# Mutations at the interface of a nanobody and a VapC ribonuclease

The nanobody covered a largely helical surface on the target, a VapC toxin family PIN domain ribonuclease from Cytophagia. Exposed hydrophobic side chains lay there among acidic and polar ones. All structures and binding outcomes described here were computed, and none was measured.

Target sequence: MSARFEINGVELVVDTNVLINLAEGKPGLDQYVNGNRLYVSSITEIELLGWYKITKEQVAFFTLLLSDCKIVGLKSEVKKLAIGLKQKQKVRLPDAIIAATSLYLDLPLVTYDSGFEKIKNENLILLS

Starting nanobody: QVQLVESGGGLVQAGGSLRLSCAASGFTFSYAHIGWYRQAPGKEREFVAAISWRSGSTYYADSVKGRFTISRDNAKNTVYLQMNSLKPEDTAVYYCAVSRISSGGMHNFETYWGQGTQVTVSS

Predicted structure:
Amino acid sequence: MSARFEINGVELVVDTNVLINLAEGKPGLDQYVNGNRLYVSSITEIELLGWYKITKEQVAFFTLLLSDCKIVGLKSEVKKLAIGLKQKQKVRLPDAIIAATSLYLDLPLVTYDSGFEKIKNENLILLS
Amino acid sequence: QVQLVESGGGLVQAGGSLRLSCAASGFTFSYAHIGWYRQAPGKEREFVAAISWRSGSTYYADSVKGRFTISRDNAKNTVYLQMNSLKPEDTAVYYCAVSRISSGGMHNFETYWGQGTQVTVSS
Repeated sequence: MSARFEINGVELVVDTNVLINLAEGKPGLDQYVNGNRLYVSSITEIELLGWYKITKEQVAFFTLLLSDCKIVGLKSEVKKLAIGLKQKQKVRLPDAIIAATSLYLDLPLVTYDSGFEKIKNENLILLS
Repeated sequence: QVQLVESGGGLVQAGGSLRLSCAASGFTFSYAHIGWYRQAPGKEREFVAAISWRSGSTYYADSVKGRFTISRDNAKNTVYLQMNSLKPEDTAVYYCAVSRISSGGMHNFETYWGQGTQVTVSS
């Protein structure tokens, strides 16, 4: 169900699924994150653009979608955090990097994936 | 019922300018991208330019960078393509299009096309 609290003027890390649902026009989601600065990991950039059958239309679409976000690279600090996360619990590499990006920036991570709950992150916003 | 109506095409001499408009209706896509494509006789349709409805961010094909400018007016639900320094190679039918991600995964696109407007650039 829709959020009860408007989050305006804040900065959020979103994972690939949230960005895709925004691009699909999922009802209620835009209001939740609208007016906020969105950050994504370079993992999301790779996931969107790195398809071997990708068309020129799709490249243009995803490039524009990503241009609405701030892309965070796999910096040394993010890499160190991601390594630590994988040492502490079983987590897939893309999820570790996305969670590490949230931790590095000290910004909320917005996701539909309940698998992130096992990672210690007090800034987790789990959507249903 | 997405509807896209192009206008502004015509005949122009090389080096001239034209401004195309695309009036869009029947969609509520907060993250829709509206673009221009063109098709010359005997050639495949090619991407020209696109703009994000939400942010106004733009993306251009290499062949038109620096000569064409895409812009939007959200209040009028209209997208514009300002075409400067036109060349005979720009002669084509220009189509407005809206793309969205459809259900079934991020690689499943739906694209809605207008009817097209002819641009002819004489030497």

Residues are numbered sequentially along each chain, without an antibody numbering scheme. In the starting model, CDR1 lay against target Leu22 and Leu65, CDR2 hydrogen-bonded to target Ser67 and Asp68, and CDR3 spread over target Ile20, Phe61 and Phe62. Each mutant was built from and compared with the template, the best design up to that point. All mutations were in the binder.

## Tyr31Asp, Arg54Lys and Phe109Gly

Together, Tyr31Asp, Arg54Lys and Phe109Gly reduced predicted binding. Tyr31 in CDR1 had rested on target Leu22 and Leu65, whereas aspartate only grazed target Asn34. Glycine in CDR3 gave up the contacts of Phe109 with target Gln58, Phe61 and Phe62. Lys54 in CDR2 reached target Asp68 and the Asn36 backbone, but the binder shifted, and removing both rings from hydrophobic surface probably outweighed that gain.

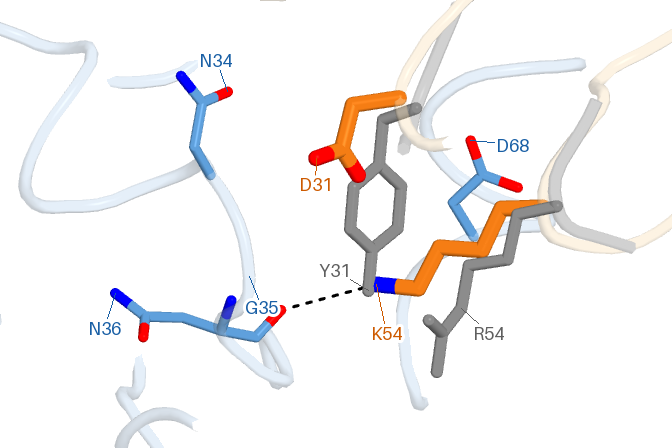
Arg54Lys and Tyr31Asp near target Asn34, Asn36 and Asp68, with the old binder laid onto the new pose (old side chains gray, new ones orange, target residues blue). The close-ups each come from a single predicted structure, whose polar contacts are dashed; the text follows the consensus of the predictions, so the two can differ.

## Thr58Leu and Ile101His

The mutant with Thr58Leu and Ile101His scored below the template. Position 58 in CDR2 remained marginal to the interface. In CDR3, His101 formed a backbone hydrogen bond with target Ala23 but lost isoleucine's contact with target Phe62. A polar ring may have fitted this mostly hydrophobic site less well, although neither mutation was tested alone.

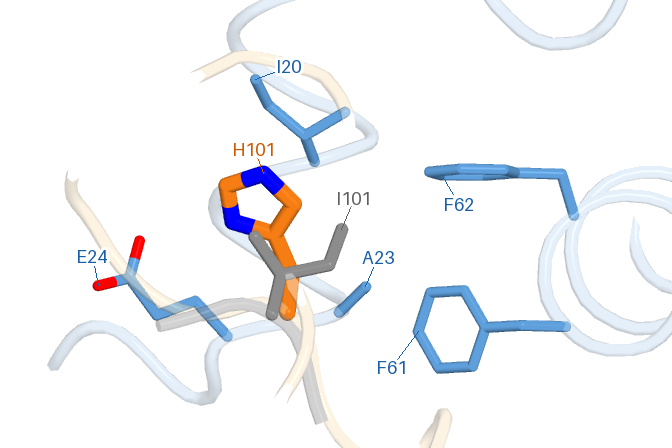
Ile101His among target Ile20, Ala23, Glu24, Phe61 and Phe62.

## His33Val, Ile101Thr and Met106Pro

His33Val, Ile101Thr and Met106Pro came out ahead in the prediction, and all three entered the template. Val33 in CDR1 kept nonpolar contact with target Phe61 and Leu64, without histidine's hydrogen bond. Thr101 stayed against target Ile20, Phe61 and Phe62 while hydrogen-bonding to the backbone of target Ile20 and Glu24. Pro106 retained target Ile20, released Leu48 and may have stiffened CDR3. The gain could not be assigned to any one change.

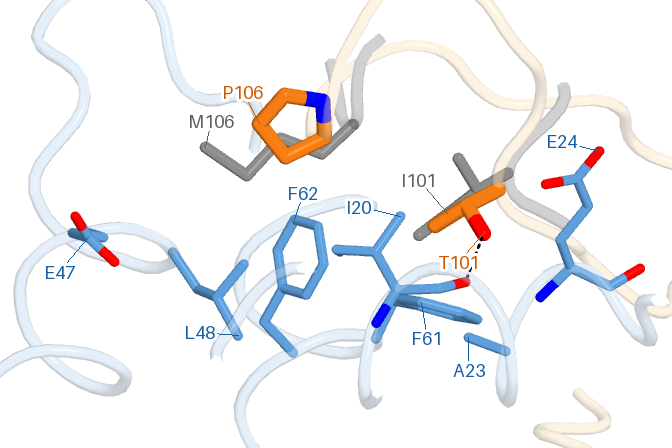
Ile101Thr and Met106Pro beside target Ile20, Glu24, Leu48, Phe61 and Phe62.

## Tyr31Phe and Ser57Asn

Predicted binding improved with Tyr31Phe and Ser57Asn, and both were carried forward. Phe31 kept tyrosine's contacts with target Leu22, Leu38 and Leu65 and added target Val33, a nonpolar setting that plausibly suited a ring without a hydroxyl. Asn57 in CDR2 preserved the hydrogen bond to target Ser67. Their separate contributions were unresolved.

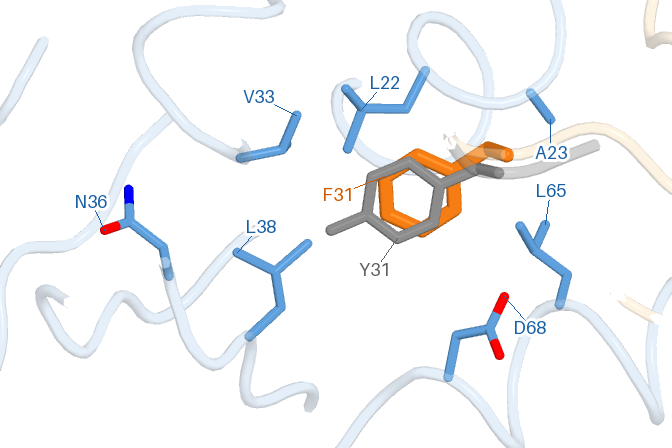
Tyr31Phe among target Leu22, Val33, Leu38 and Leu65.

## Ile51Val, Ser103Lys and Phe109Ser

The combination of Ile51Val, Ser103Lys and Phe109Ser was predicted to be harmful. Positions 51 in CDR2 and 103 in CDR3 hardly met the target before or after, so the lysine made little use of nearby target Glu24. Ser109 largely lost the contact of phenylalanine with target Gln58, making the smaller side chain a plausible but unproven cause.

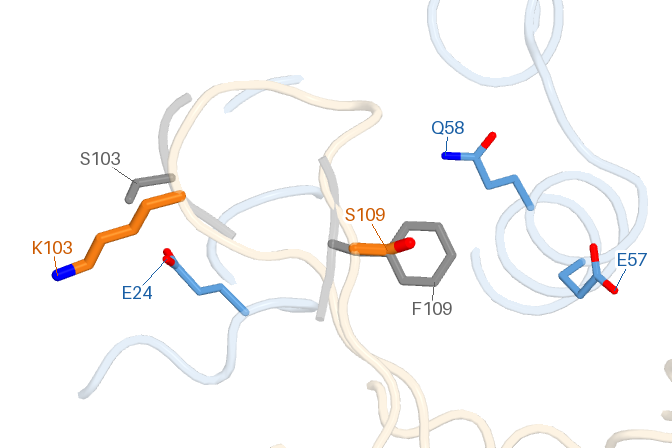
Phe109Ser and Ser103Lys near target Glu24, Glu57 and Gln58.

## Tyr59Leu

Tyr59Leu alone came out behind in the prediction. The CDR2 tyrosine had lain across target Ala60, Thr63 and Leu64, and leucine no longer reached Thr63. Hydrophobicity alone therefore seemed insufficient, with the broad ring covering more of the helix face.

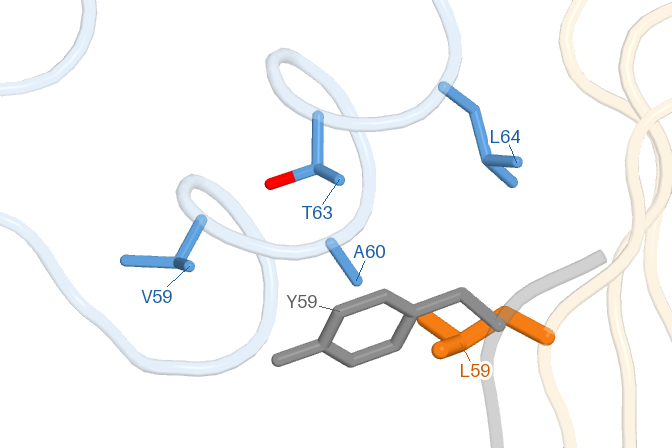
Tyr59Leu against target Ala60, Thr63 and Leu64.

## Phe29Glu

Phe29Glu scored above the template and was retained. Neither side chain at this CDR1 position made lasting contact with the target, although neighboring binder Thr28 now met target Gly25. The loop may have adjusted, but direct contacts did not explain the improvement.

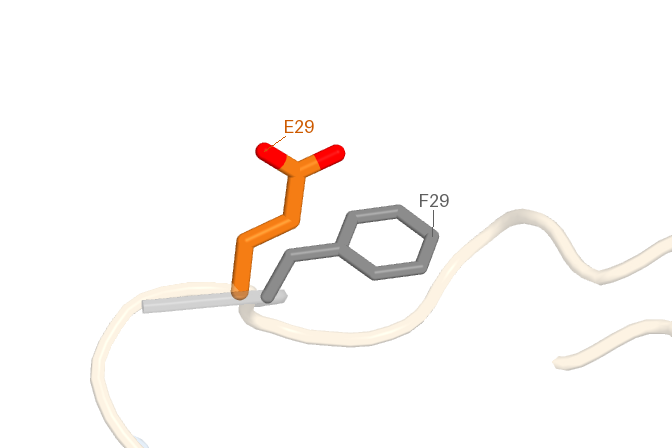
Phe29Glu, with no target residue close enough to be drawn.

## Ser30Thr, Ser52Gly and Thr101Asp

Predicted binding was greatly reduced by Ser30Thr, Ser52Gly and Thr101Asp. The complex could not be modelled reliably, so the new contacts were unknown. Ser30 in CDR1 had been peripheral, but glycine removed the CDR2 hydroxyl that had bonded to target Asp68. Aspartate put a negative charge where Thr101 had sat between target phenylalanines and Glu24. Either of those two changes could have been costly.

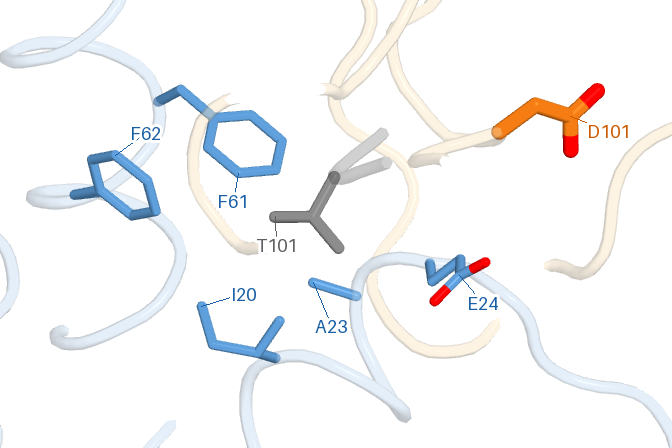
Thr101Asp laid onto the earlier design's pose, near target Ile20, Glu24, Phe61 and Phe62.

## Tyr59His, Arg100Leu and His107Lys

With Tyr59His, Arg100Leu and His107Lys, the design fell behind the template in the prediction. His59 lost target Ala60. In CDR3, Leu100 could not replace arginine's hydrogen bond to the target Glu24 backbone, and Lys107 kept target Trp51 but lost the bonds to Leu48 and Gln58. The binder also moved, so the cost may have been spread over several sites.

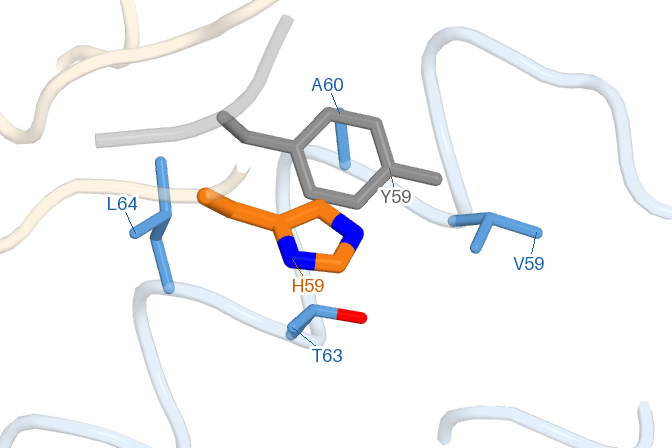
Tyr59His beside target Ala60, Thr63 and Leu64.

## Ser30Leu and Tyr59Asn

Ser30Leu with Tyr59Asn scored far below the template. Leu30 only brushed the target, as serine had. Asn59 retained target Leu64 but left Ala60 and Thr63, and binder Arg54 and Arg100 also lost contacts. The result was consistent with a need for the tyrosine ring, though Leu30 may have contributed.

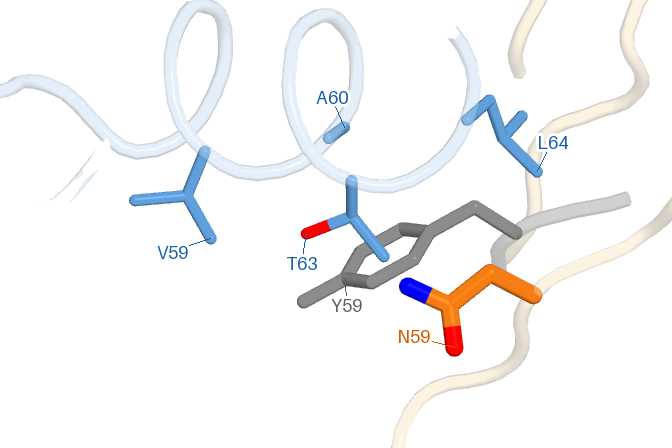
Tyr59Asn beside target Ala60, Thr63 and Leu64.

## Pro106Leu

Pro106Leu left predicted binding essentially unchanged, and proline was kept. Leucine extended from target Ile20 to Glu47 and Leu48. The added contact brought no evident benefit, perhaps because it was offset by a more flexible CDR3.

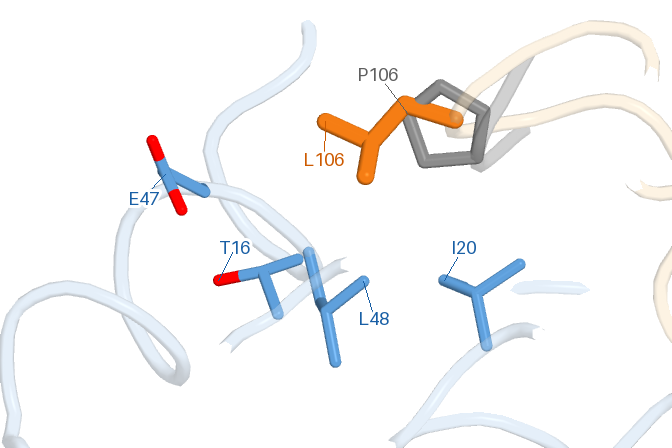
Pro106Leu near target Ile20, Glu47 and Leu48.

## Ser52Thr and Ser55Gly

The CDR2 mutations Ser52Thr and Ser55Gly were predicted to be harmful as a pair. Both serines had hydrogen-bonded to target Asp68. Thr52 kept that bond and touched target Leu64, while Gly55 bonded through its backbone. Binder Asn57 switched from target Ser67 to Asp68, and binder Arg54 lost its contact with Asp68. The arrangement around the carboxylate apparently mattered more than simply having bonds to it.

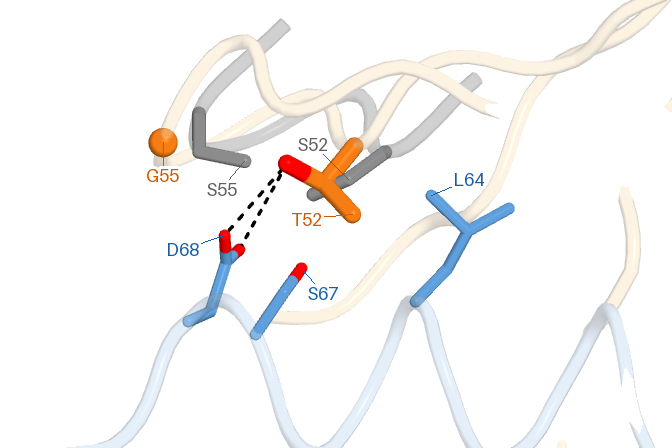
Ser52Thr and Ser55Gly near target Leu64, Ser67 and Asp68.

## Thr101Ile

The reversion Thr101Ile scored about level with the template and was not adopted. Isoleucine maintained contact with target Ile20, Phe61 and Phe62 without threonine's hydrogen bonds. Either β-branched residue thus seemed adequate, which argued against threonine alone explaining the earlier gain from the triple mutant.

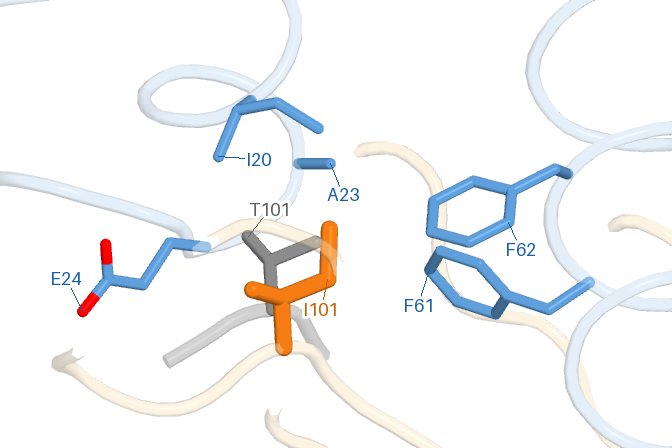
Thr101Ile among target Ile20, Glu24, Phe61 and Phe62.

## Thr101Ser and Phe109Leu

Thr101Ser with Phe109Leu was predicted to be harmless but offered no gain, so the template stood. Ser101 left target Ile20, Phe61 and Phe62, lying against Ala23 and Glu24 with a backbone hydrogen bond to Ala23. Leu109 kept target Glu57 and Gln58 and added Phe61, possibly making up for some of the lost nonpolar contact.

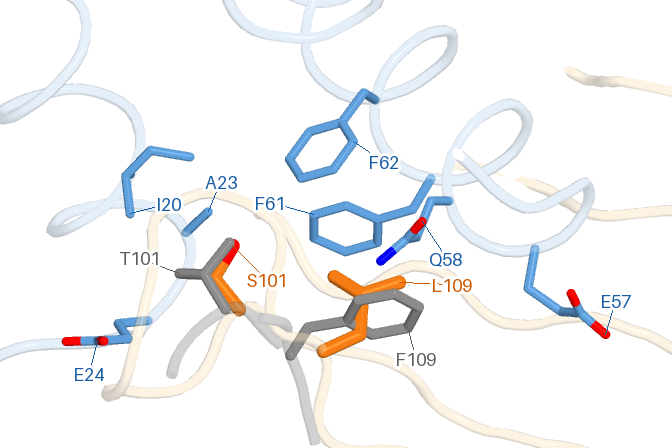
Thr101Ser and Phe109Leu near target Ala23, Glu24, Gln58 and Phe61.

## Thr101Ser

On its own, Thr101Ser reduced predicted binding. Serine touched only target Glu24, losing both the hydrophobic contacts and the hydrogen bonds of threonine. Since serine also has a hydroxyl, the methyl group probably seated the residue against the target. The comparison supported compensation by Leu109 in the preceding mutant.

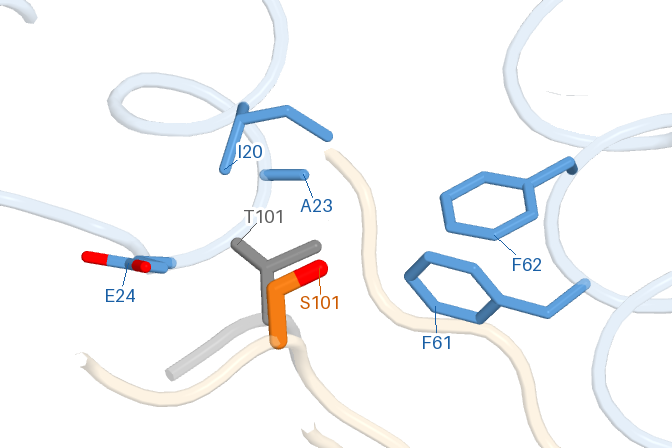
Thr101Ser near target Ile20, Glu24, Phe61 and Phe62.

## Asn57Tyr and Phe109Leu

Predicted binding was little changed by Asn57Tyr and Phe109Leu, and neither was retained. Tyr57 rested on target Ser67 instead of hydrogen-bonding to it, while Leu109 exchanged target Glu57 for Phe61. Both positions appeared tolerant of these residues, although opposing effects could not be excluded.

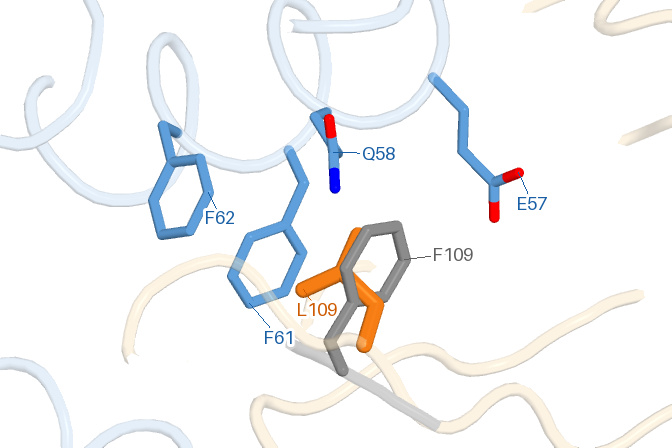
Phe109Leu beside target Glu57, Gln58 and Phe61.

## Ser30Tyr

Ser30Tyr was neutral in the prediction and was not carried forward. Serine had only skimmed target Leu22 and Asp30, whereas the ring lay against target Gly25, Asp30 and Val33. Extra contact at this partly polar rim apparently added little.

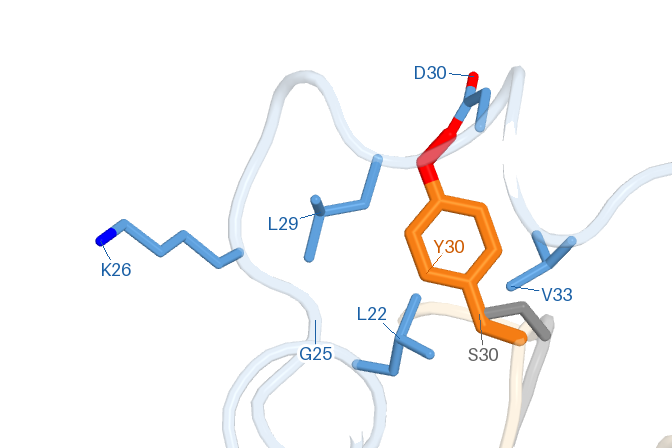
Ser30Tyr near target Gly25, Asp30 and Val33.

## Ser30Val

Ser30Val also scored about the same as the template, which was kept. Valine made a small nonpolar contact with target Val33, while binder Arg54 lost its contact with target Asp68. Position 30 again appeared permissive.

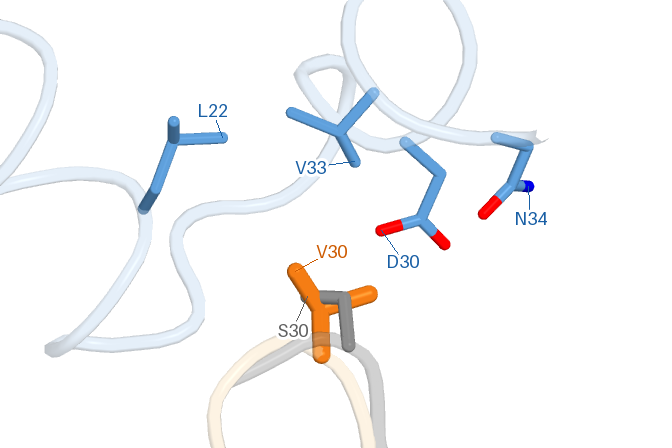
Ser30Val near target Leu22, Asp30 and Val33.

## The final design and the preferences of the target

The best design carried Phe29Glu, Tyr31Phe, His33Val, Ser57Asn, Ile101Thr and Met106Pro. It came out far ahead of the starting nanobody in the prediction, with a confidently modelled interface.

Final nanobody: QVQLVESGGGLVQAGGSLRLSCAASGFTESFAVIGWYRQAPGKEREFVAAISWRSGNTYYADSVKGRFTISRDNAKNTVYLQMNSLKPEDTAVYYCAVSRTSSGGPHNFETYWGQGTQVTVSS

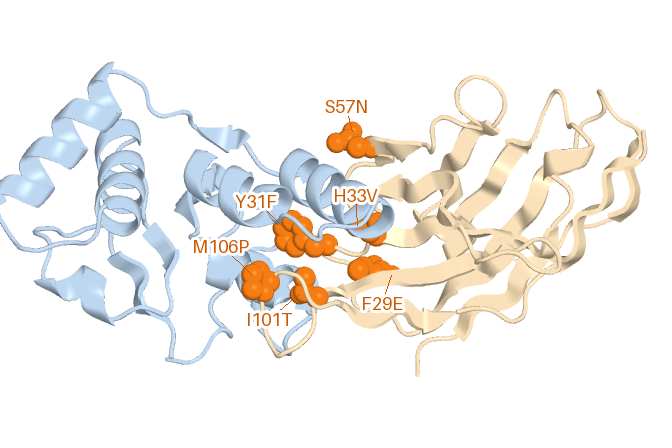
The final complex, with the target in pale blue, the binder in pale orange and side chains that differ from the start as orange spheres.

The predictions favored well-fitted cover of the target's hydrophobic surface. Single mutations supported tyrosine at binder position 59, across target Ala60, Thr63 and Leu64, and threonine or isoleucine at 101, against target Ile20, Phe61 and Phe62. Combined mutations pointed, less certainly, to phenylalanine at 31 among the target's leucines, valine at 33 over target Phe61 and Leu64, and phenylalanine or leucine at 109 beside target Gln58.

Around these contacts, the favored designs kept binder Ser52 and Ser55 bonded to target Asp68, binder Arg100 at target Glu24, and binder His107 against target Trp51. Glutamate was preferred to phenylalanine at binder position 29 for reasons that remained unclear, while added bulk at 30 or 106 brought no predicted gain. The changes to avoid, according to the predictions, were replacing Tyr59 with a smaller residue and trimming position 101 to serine without compensation. The same probably held for aspartate at 31 or 101, glycine or serine at 109, and disturbing the serines around target Asp68.